Designing an antibody Fv against a bacterial DNA polymerase

The surface this antibody covers includes an acidic loop, a helix carrying both polar and hydrophobic side chains, and a patch rich in tyrosine, proline and valine. The target is a bacterial DNA polymerase, possibly just one domain of it. Every structure and binding outcome here is computed, and none comes from an assay.

Target sequence: MKPSEALALKRDQLAAIVARYPTTNLRVYGSVVHGKDQDNEELDLLVDALPGATLFHLGGLYNDLEELLGVPVCLLTPPEVPIKYRSQVLAEARPV

Starting Fv: VH: QVQLVQSGAEVKKPGASVKVSCKASGYTFTYYNMHWVRQAPGQGLEWMGRINTNTGLIKYAPRLQDRVTMTRDTSTSTVYMELSSLRSEDTAVYYCARTYRRTVYYWGQGTTVTVSS VL: DVVMTQSPLSLPVTLGQPASISCKSSQSLGFPYRLLRFNWFQQRPGQSPRRLIYEVSNRDSGVPDRFSGSGSGTDFTLKISRVEAEDVGVYYCMQSFRIPYTFGQGTRLEIK

Structure prediction before any mutation:
């Protein structure tokens, strides 16, 4: 299954999952937004951490998203994006 | 502080199975995937698969998926890899590895599996 | 599968001289943000692998600054500006962009 297909199938459930954690503004970027995603690719997701978010919260969110979507997920916050490419990633990212 | 401690060396005959354990400590076990990588003598590294330790969802390397089974026990913070129908080319060191910065970083000490008649 | 091809496979180097290892992928690893899924590992004799470089060019903690990584698309390079005796071992590139994740064949660095 392509990441874009998995995302489309489960889109309506994503907000509830994000709301379980001190996180907001779940976005997709990379191959999906460029229409270039293929089978067996990881889904590139970006999320904002709210005050009080810990690595345990982000790990829990990652697990819940991967379980729902059924495809491998790469979940980053903006500071985790390499600085050389951060503005490009943030500019192309789209709300899920 | 992250430690991955693997079970001891194994000697097996062709056609048998082997089950290697990897006990994790120093972090929240269910928040990070565990990977298995093997290395035949004098050869390179081969990724075998990974397990999501919270959900149990697995991605196997397609070349091995018919013979490999990965499981975990959250109560003991332990991941298992079982390889069946062993052949001489399965002689290797087997590593468990946990991610950091999206790829493997913390490695177990390795478990030598020798398949010989 | 993405095939990762390293060159050279054997690299004898004089102490204090530079070394360079090439890794080529059979498929483009995409836009720069996908470079997050390319890494270099070192394996010293008798040891588990150790990650040196993550996300193409970022050194892990405790990795000397004589190691550097670069590349994009299909072509990646690990450089050692001045080889020391402790650098003996096998170096692997790895992609984690597509399942199955794959390593290069390894480059054996030895002091001549």
């Amino acid at each position: 299954m392509k990441p874009s297909e998995a995302l489309a199938l489960k889109r309506d459930q994503l907000a509830a999952i994000v709301a379980r954690y001190p996180t907001t503004n779940l976005r997709v970027y990379g191959s999906v937004v460029h229409g270039k995603d293929q089978d067996n690719e990881e889904l590139d997701l970006l999320v904002d951490a709210l005050p009080g978010a810990t690595l345990f919260h982000l790990g829990g969110l990652y697990n819940d998203l991967e379980e729902l979507l059924g495809v491998p997920v790469c979940l980053l916050t903006p500071p985790e994006v390499p600085i050389k490419y951060r503005s490009q990633v943030l500019a192309e990212a789209r709300p899920v | 502080q992250v430690q991955l401690v693997q079970s001891g060396a194994e000697v097996k005959k062709p056609g048998a199975s082997v089950k290697v354990s990897c006990k994790a400590s120093g972090y929240t076990f269910t928040y990070y995937n565990m990977h298995w990588v093997r290395q035949a003598p004098g050869q390179g590294l081969e990724w075998m698969g990974r397990i999501n330790t919270n959900t149990g969802l697995i991605k196997y390397a397609p070349r091995l998926q018919d013979r490999v089974t990965m499981t975990r026990d959250t109560s003991t913070s332990t991941v298992y890899m079982e390889l069946s129908s062993l052949r001489s080319e399965d002689t290797a060191v087997y590593y468990c590895a946990r991610t950091y910065r999206r790829t493997v970083y913390y490695w177990g000490q390795g478990t030598t599996v020798t398949v010989s008649s | 599968d993405v095939v990762m091809t390293q060159s050279p496979l054997s690299l004898p180097v004089t102490l204090g001289q530079p070394a360079s290892i090439s890794c080529k992928s059979s498929q483009s690893l995409g836009f720069p943000y996908r470079l997050l899924r390319f890494n270099w590992f070192q394996q010293r004799p008798g040891q588990s692998p150790r990650r040196l470089i993550y996300e193409v060019s970022n050194r892990d903690s405790g990795v000397p600054d004589r190691f550097s990584g670069s590349g994009s698309g299909t072509d990646f390079t690990l450089k050692i500006s001045r080889v020391e005796a402790e650098d003996v071992g096998v170096y692997y590139c790895m992609q984690s962009f597509r399942i199955p994740y794959t390593f290069g064949q390894g480059t054996r660095l030895e002091i001549k």

Numbering runs sequentially along each chain and follows no antibody scheme. Binder residues are labelled heavy-chain or light-chain. Each round makes one or more swaps in the parent sequence, meaning the best design so far.

Round 1. Heavy-chain Thr30 goes to Gln, heavy-chain Arg101 to His and light-chain Phe97 to Arg. The threonine's backbone hydrogen-bonds to target Asn63, the arginine has no steady partner, and the phenylalanine grazes target Asn40, Glu41 and Glu42. What these swaps do to predicted binding is weaken it. The variant cannot be placed reliably on the target, so contacts offer no explanation.

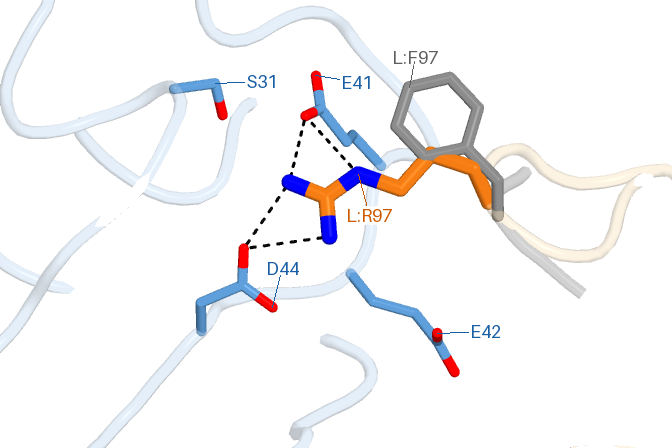
Light-chain Phe97 to Arg near target Ser31, Glu41, Glu42 and Asp44, with the old side chain gray, the new one orange and target residues blue. Throughout, dashed lines are the polar contacts of just the one model drawn; the text goes by what most predictions agree on, which may be fewer bonds.

Round 2. Heavy-chain Leu57 goes to Arg, light-chain Leu36 to Tyr and light-chain Arg37 to His. The leucines rest on target Glu67 and Pro82 respectively, while the arginine forms salt bridges with target Glu42 and Asp44. On this prediction, the swaps would make binding far weaker. No dependable binding geometry emerges. Losing the salt bridges is a plausible cause, though the leucine swaps could also contribute.

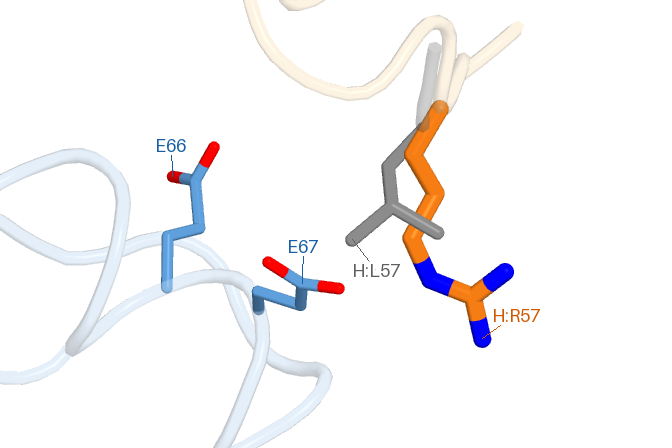
Heavy-chain Leu57 to Arg, laid onto the parent's pose, near target Glu66 and Glu67.

Round 3. The light-chain swaps are Arg34 to Leu, Leu36 to Ile and Arg98 to Ile. Both arginines pair with target Glu41 and hydrogen-bond to target Ser31 and Gln38 respectively; the leucine touches target Pro82. The swaps leave the modelled hold far looser than the parent's. The variant's placement is uncertain, but removing positive charges beside an acidic loop is a likely cost.

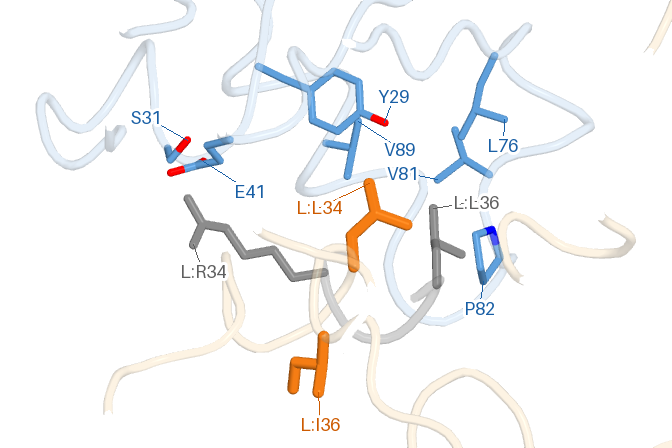
Light-chain Arg34 to Leu and Leu36 to Ile near target Tyr29, Ser31, Glu41 and Pro82.

Round 4. The light-chain swaps are Phe31 to Pro, Pro32 to Trp and Phe97 to Ser. In that order, the old residues lie against target His34 and Lys36, touch target Tyr85, and skim the acidic loop. With these swaps, the binder is predicted to hold less firmly. The new contacts cannot be trusted. Shifting a proline may reshape CDR-L1, but no swap is isolated.

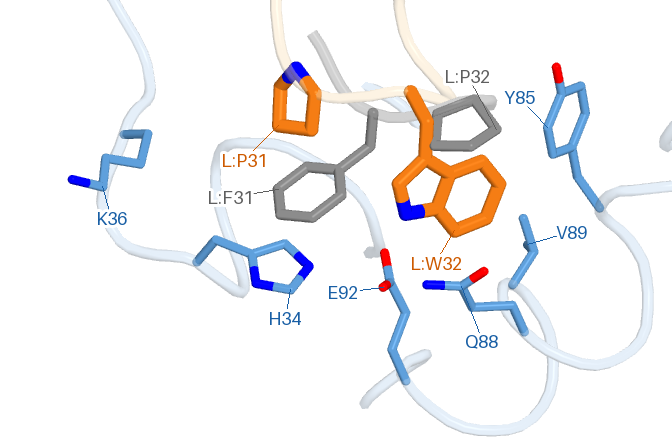
Light-chain Phe31 to Pro and Pro32 to Trp near target His34, Lys36 and Tyr85.

Round 5. Light-chain Phe97, which only brushes target Asn40, Glu41 and Glu42, goes to Asp. What this does to computed binding is weaken it, again without a reliable pose. Charge repulsion could contribute, but variants carrying Arg or Ser here also lost ground, alongside other swaps, so the aromatic ring itself may matter.

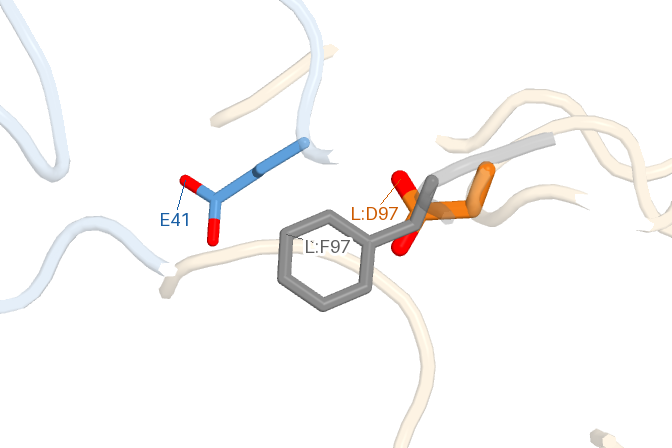
Light-chain Phe97 to Asp beside target Glu41.

Round 6. Heavy-chain Tyr31 goes to Ile, light-chain Phe31 to Tyr and light-chain Leu35 to Asp. The old tyrosine contacts target Phe56, the phenylalanine target His34 and Lys36, and the leucine target Tyr85. On this prediction, the swaps would make binding stronger, and all three enter the parent sequence. The isoleucine keeps the Phe56 contact, the new tyrosine adds a hydrogen bond to target His34, and the aspartate hydrogen-bonds to target Tyr85. These bonds may outweigh some lost heavy-chain contacts, although the credit cannot be divided.

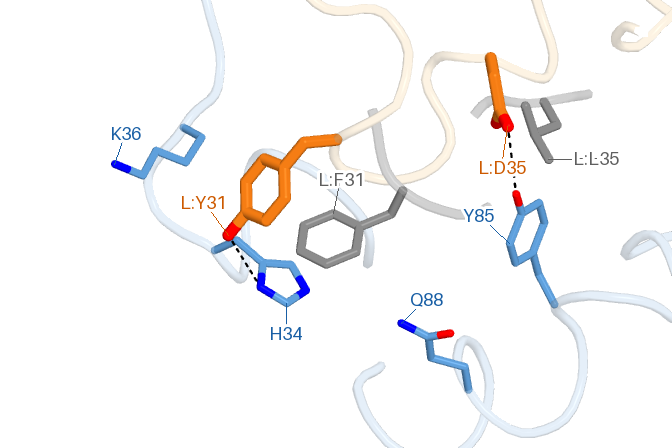
Light-chain Phe31 to Tyr and Leu35 to Asp near target His34, Lys36, Tyr85 and Gln88.

Round 7. Light-chain Tyr33 goes to Ile. The tyrosine nestles among target Tyr29, Gly30, Tyr85 and Val89 and hydrogen-bonds to target Gln88 and Glu92. The swap leaves the predicted hold far looser. Isoleucine still reaches target Tyr29, Tyr85 and Val89 but loses the hydrogen bonds, suggesting that this site suits a large ring with a polar tip.

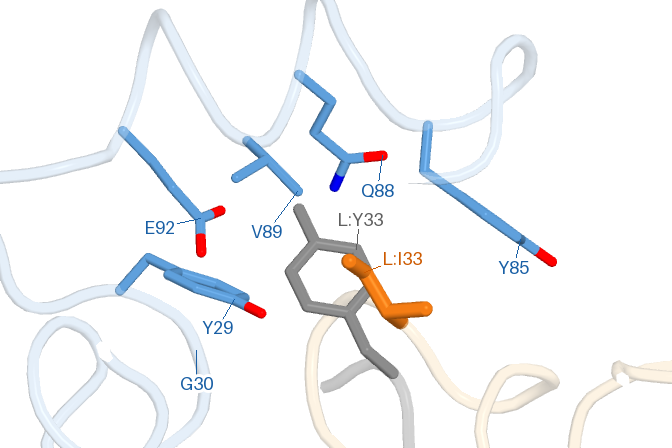
Light-chain Tyr33 to Ile among target Tyr29, Tyr85, Gln88, Val89 and Glu92.

Round 8. Heavy-chain Asn54 and light-chain Pro32 both go to Leu. The asparagine touches target Asn63, and the proline now sits against target Gly30, Ser31 and His34. With these swaps, the modelled binder holds less firmly. The heavy-chain leucine keeps its neighbour, while the light-chain leucine trades target Gly30 for Lys36. Losing proline's backbone constraint may hurt, but either swap could be responsible.

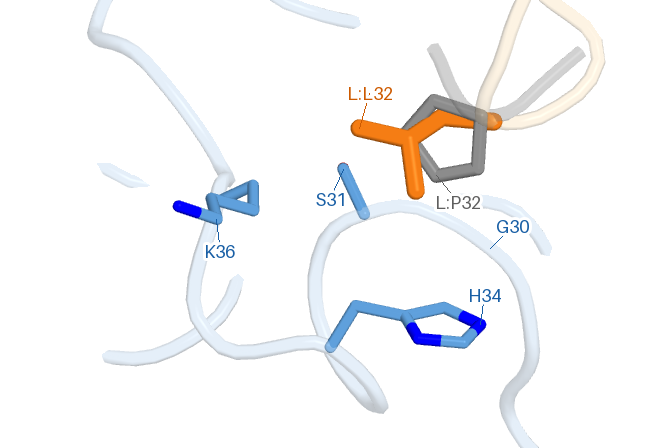
Light-chain Pro32 to Leu near target Gly30, Ser31, His34 and Lys36.

Round 9. Heavy-chain Tyr100 goes to Trp and light-chain Ser96 to Ile. The tyrosine has no lasting target contact, and the serine just reaches target Glu42. What the pair does to predicted binding is strengthen it, so both join the parent sequence. Neither new residue touches the target steadily, leaving the gain unexplained by contacts. Better support for the loops is one possibility.

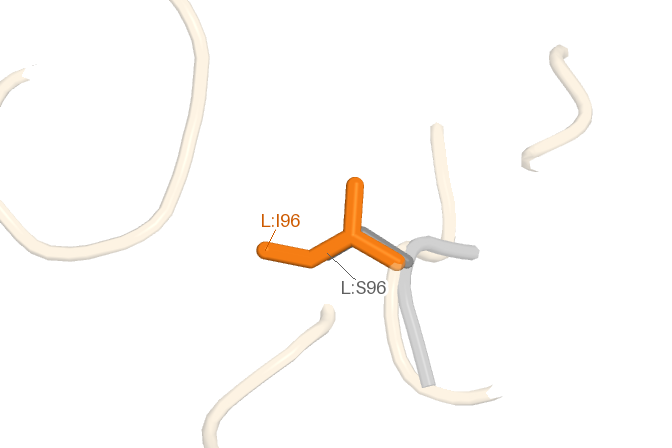
Light-chain Ser96 to Ile, with no target residue close enough to draw.

Round 10. Heavy-chain Arg102, in glancing contact with target Cys74, Leu76 and Pro82, goes to His. On this prediction, the swap would make binding weaker. Histidine actually settles more closely against target Cys74 and Leu76, so local packing does not explain the loss. Arginine's reach or its guanidinium group may matter near this acidic surface.

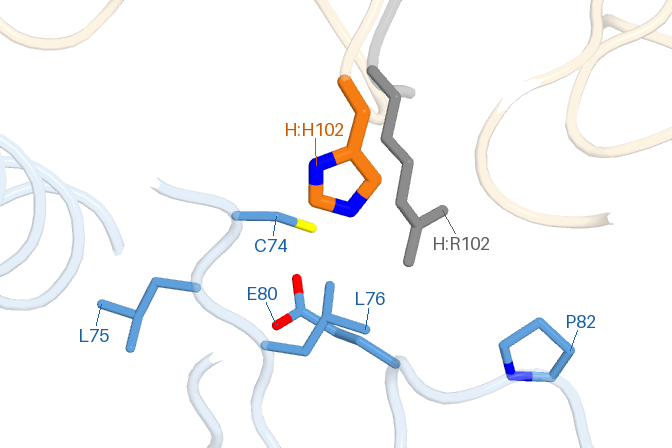
Heavy-chain Arg102 to His near target Cys74, Leu76, Glu80 and Pro82.

Round 11. Light-chain Phe38, which has no steady contact with the target, goes to Leu. This leaves the computed hold far looser. Leucine makes no steady contact either, so the cause is probably indirect. The ring may brace CDR-L1 or help the two chains fit together.

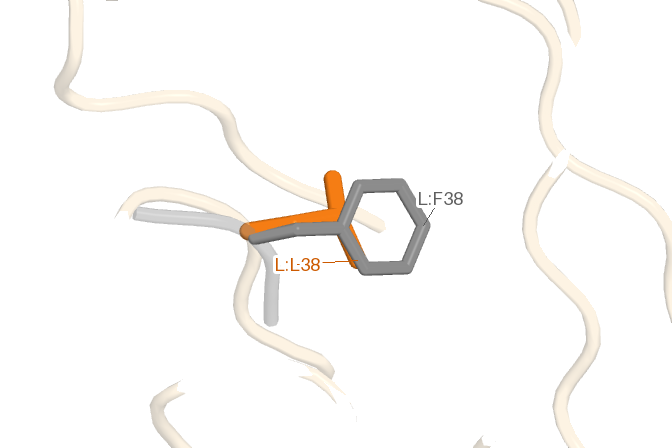
Light-chain Phe38 to Leu, with no target residue close enough to draw.

Round 12. Light-chain Pro32, seated against target Gly30, Ser31 and His34, goes to Asn. With this swap, the binder is expected to hold far less firmly. Asparagine hydrogen-bonds to target His34 but gives up the packing, and light-chain Arg98 loses target Gln38. Together with the Trp and Leu variants, this suggests that proline's compact, rigid ring organizes the loop.

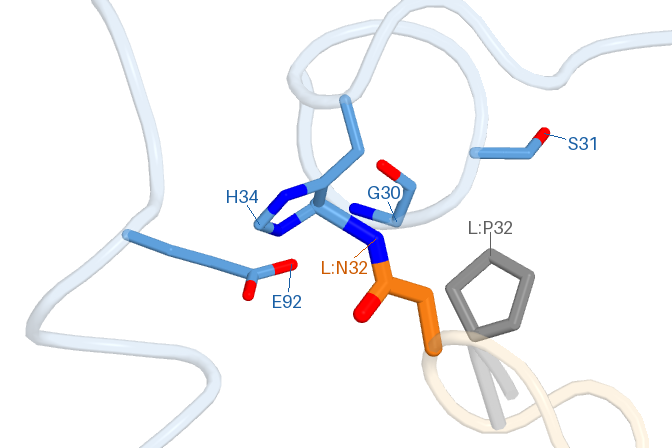
Light-chain Pro32 to Asn near target Gly30, Ser31, His34 and Glu92.

Round 13. Heavy-chain Arg102 goes to Lys and light-chain Leu36 to Ile. The arginine grazes target Cys74, Leu76 and Pro82, and the leucine lies against target Pro82 and Tyr85. What these swaps do to modelled binding is weaken it greatly. Lysine contacts target Cys74, while isoleucine keeps target Pro82 but loses Tyr85. Charge is unchanged, so side-chain shape probably matters at one or both positions.

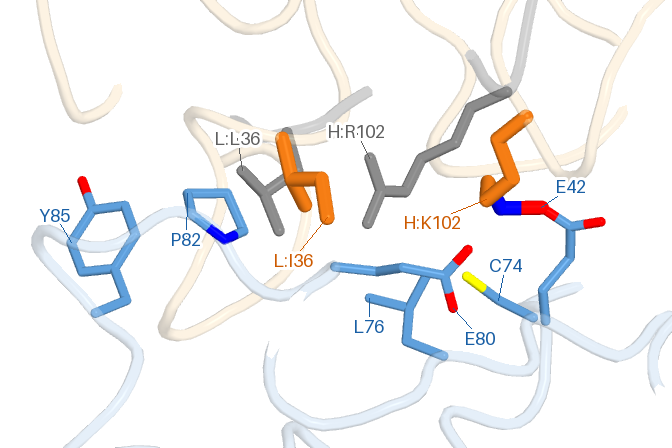
Heavy-chain Arg102 to Lys and light-chain Leu36 to Ile near target Cys74, Leu76, Pro82 and Tyr85.

Round 14. Heavy-chain Asn54, resting against target Asn63, goes to Gly. On this prediction, the swap would make binding stronger, and it enters the parent sequence. Glycine scarcely reaches that asparagine, while heavy-chain Ile31 gains contact with target Gly59. Removing the side chain may ease the CDR-H2 turn or let the heavy chain settle against the helix, which the earlier leucine would not be expected to do.

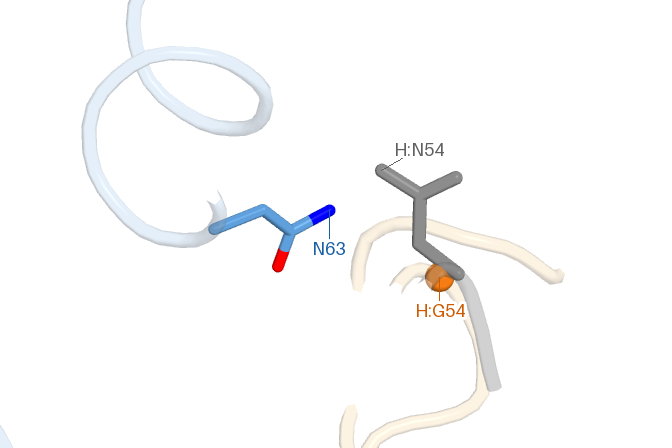
Heavy-chain Asn54 to Gly beside target Asn63.

Round 15. Heavy-chain Asn33 goes to Leu, light-chain Tyr33 to Phe and light-chain Pro100 to Leu. The asparagine hydrogen-bonds to target Tyr62 and the tyrosine to target Gln88 and Glu92; the proline has no steady partner. The swaps leave the predicted hold far looser. Those hydrogen bonds vanish, phenylalanine contacts target Tyr29, Leu76, Pro82 and Tyr85, and heavy-chain Arg50 loses its salt bridge to target Glu66. The missing polar groups are likely culprits, though the proline swap could also disturb CDR-L3.

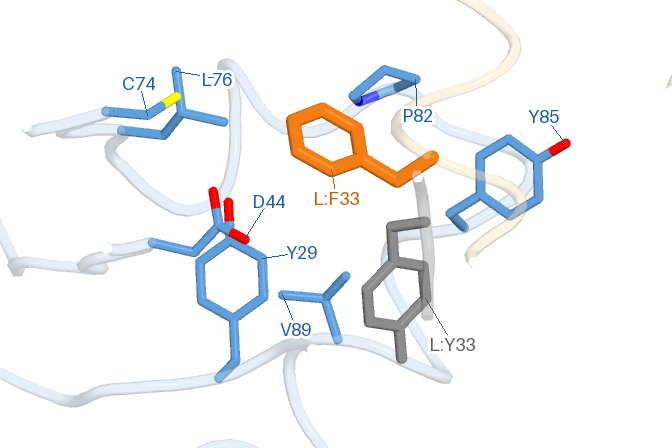
Light-chain Tyr33 to Phe near target Tyr29, Leu76, Pro82 and Tyr85.

The best design comes from round 14 and is predicted to bind far better than the start, with a confidently modelled interface. Its heavy-chain swaps are Tyr31 to Ile, Asn54 to Gly and Tyr100 to Trp. Its light-chain swaps are Phe31 to Tyr, Leu35 to Asp and Ser96 to Ile.

Final Fv: VH: QVQLVQSGAEVKKPGASVKVSCKASGYTFTIYNMHWVRQAPGQGLEWMGRINTGTGLIKYAPRLQDRVTMTRDTSTSTVYMELSSLRSEDTAVYYCARTWRRTVYYWGQGTTVTVSS VL: DVVMTQSPLSLPVTLGQPASISCKSSQSLGYPYRDLRFNWFQQRPGQSPRRLIYEVSNRDSGVPDRFSGSGSGTDFTLKISRVEAEDVGVYYCMQIFRIPYTFGQGTRLEIK

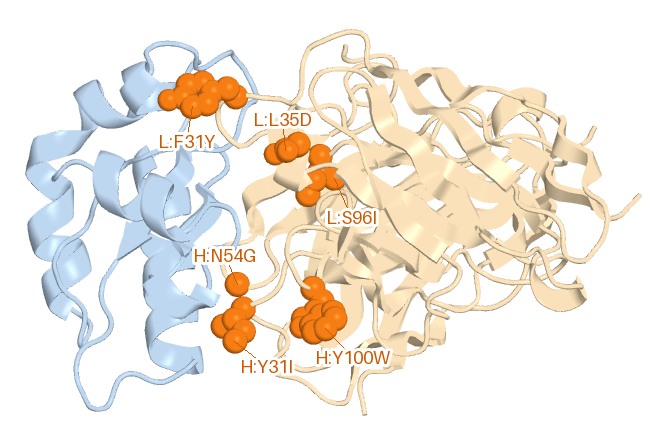
The final complex, with the target pale blue, the binder pale orange and side chains that differ from the start as orange spheres.

The predictions favor a CDR-L1 that combines packing with polar contacts: light-chain Tyr31 and Pro32 against target His34, light-chain Tyr33 reaching target Gln88 and Glu92, light-chain Asp35 pairing with target Lys84 and Tyr85, and light-chain Leu36 on target Pro82. They also favor light-chain Arg34, Arg37 and Arg98 along the target's acidic stretch from Gln38 to Asp44.

On the helix, the favored design keeps polar heavy-chain Asn33, Arg50 and Asn52 for target Tyr62, Asn63 and Glu66, with hydrophobic heavy-chain Ile31 and tiny heavy-chain Gly54 alongside. Heavy-chain Trp100 and light-chain Ile96 are favored as a pair. The predictions argue against stripping out the arginines or replacing light-chain Pro32 or Tyr33. They also warn against treating light-chain Phe38, light-chain Phe97 or heavy-chain Arg102 as expendable just because they make little or no direct contact.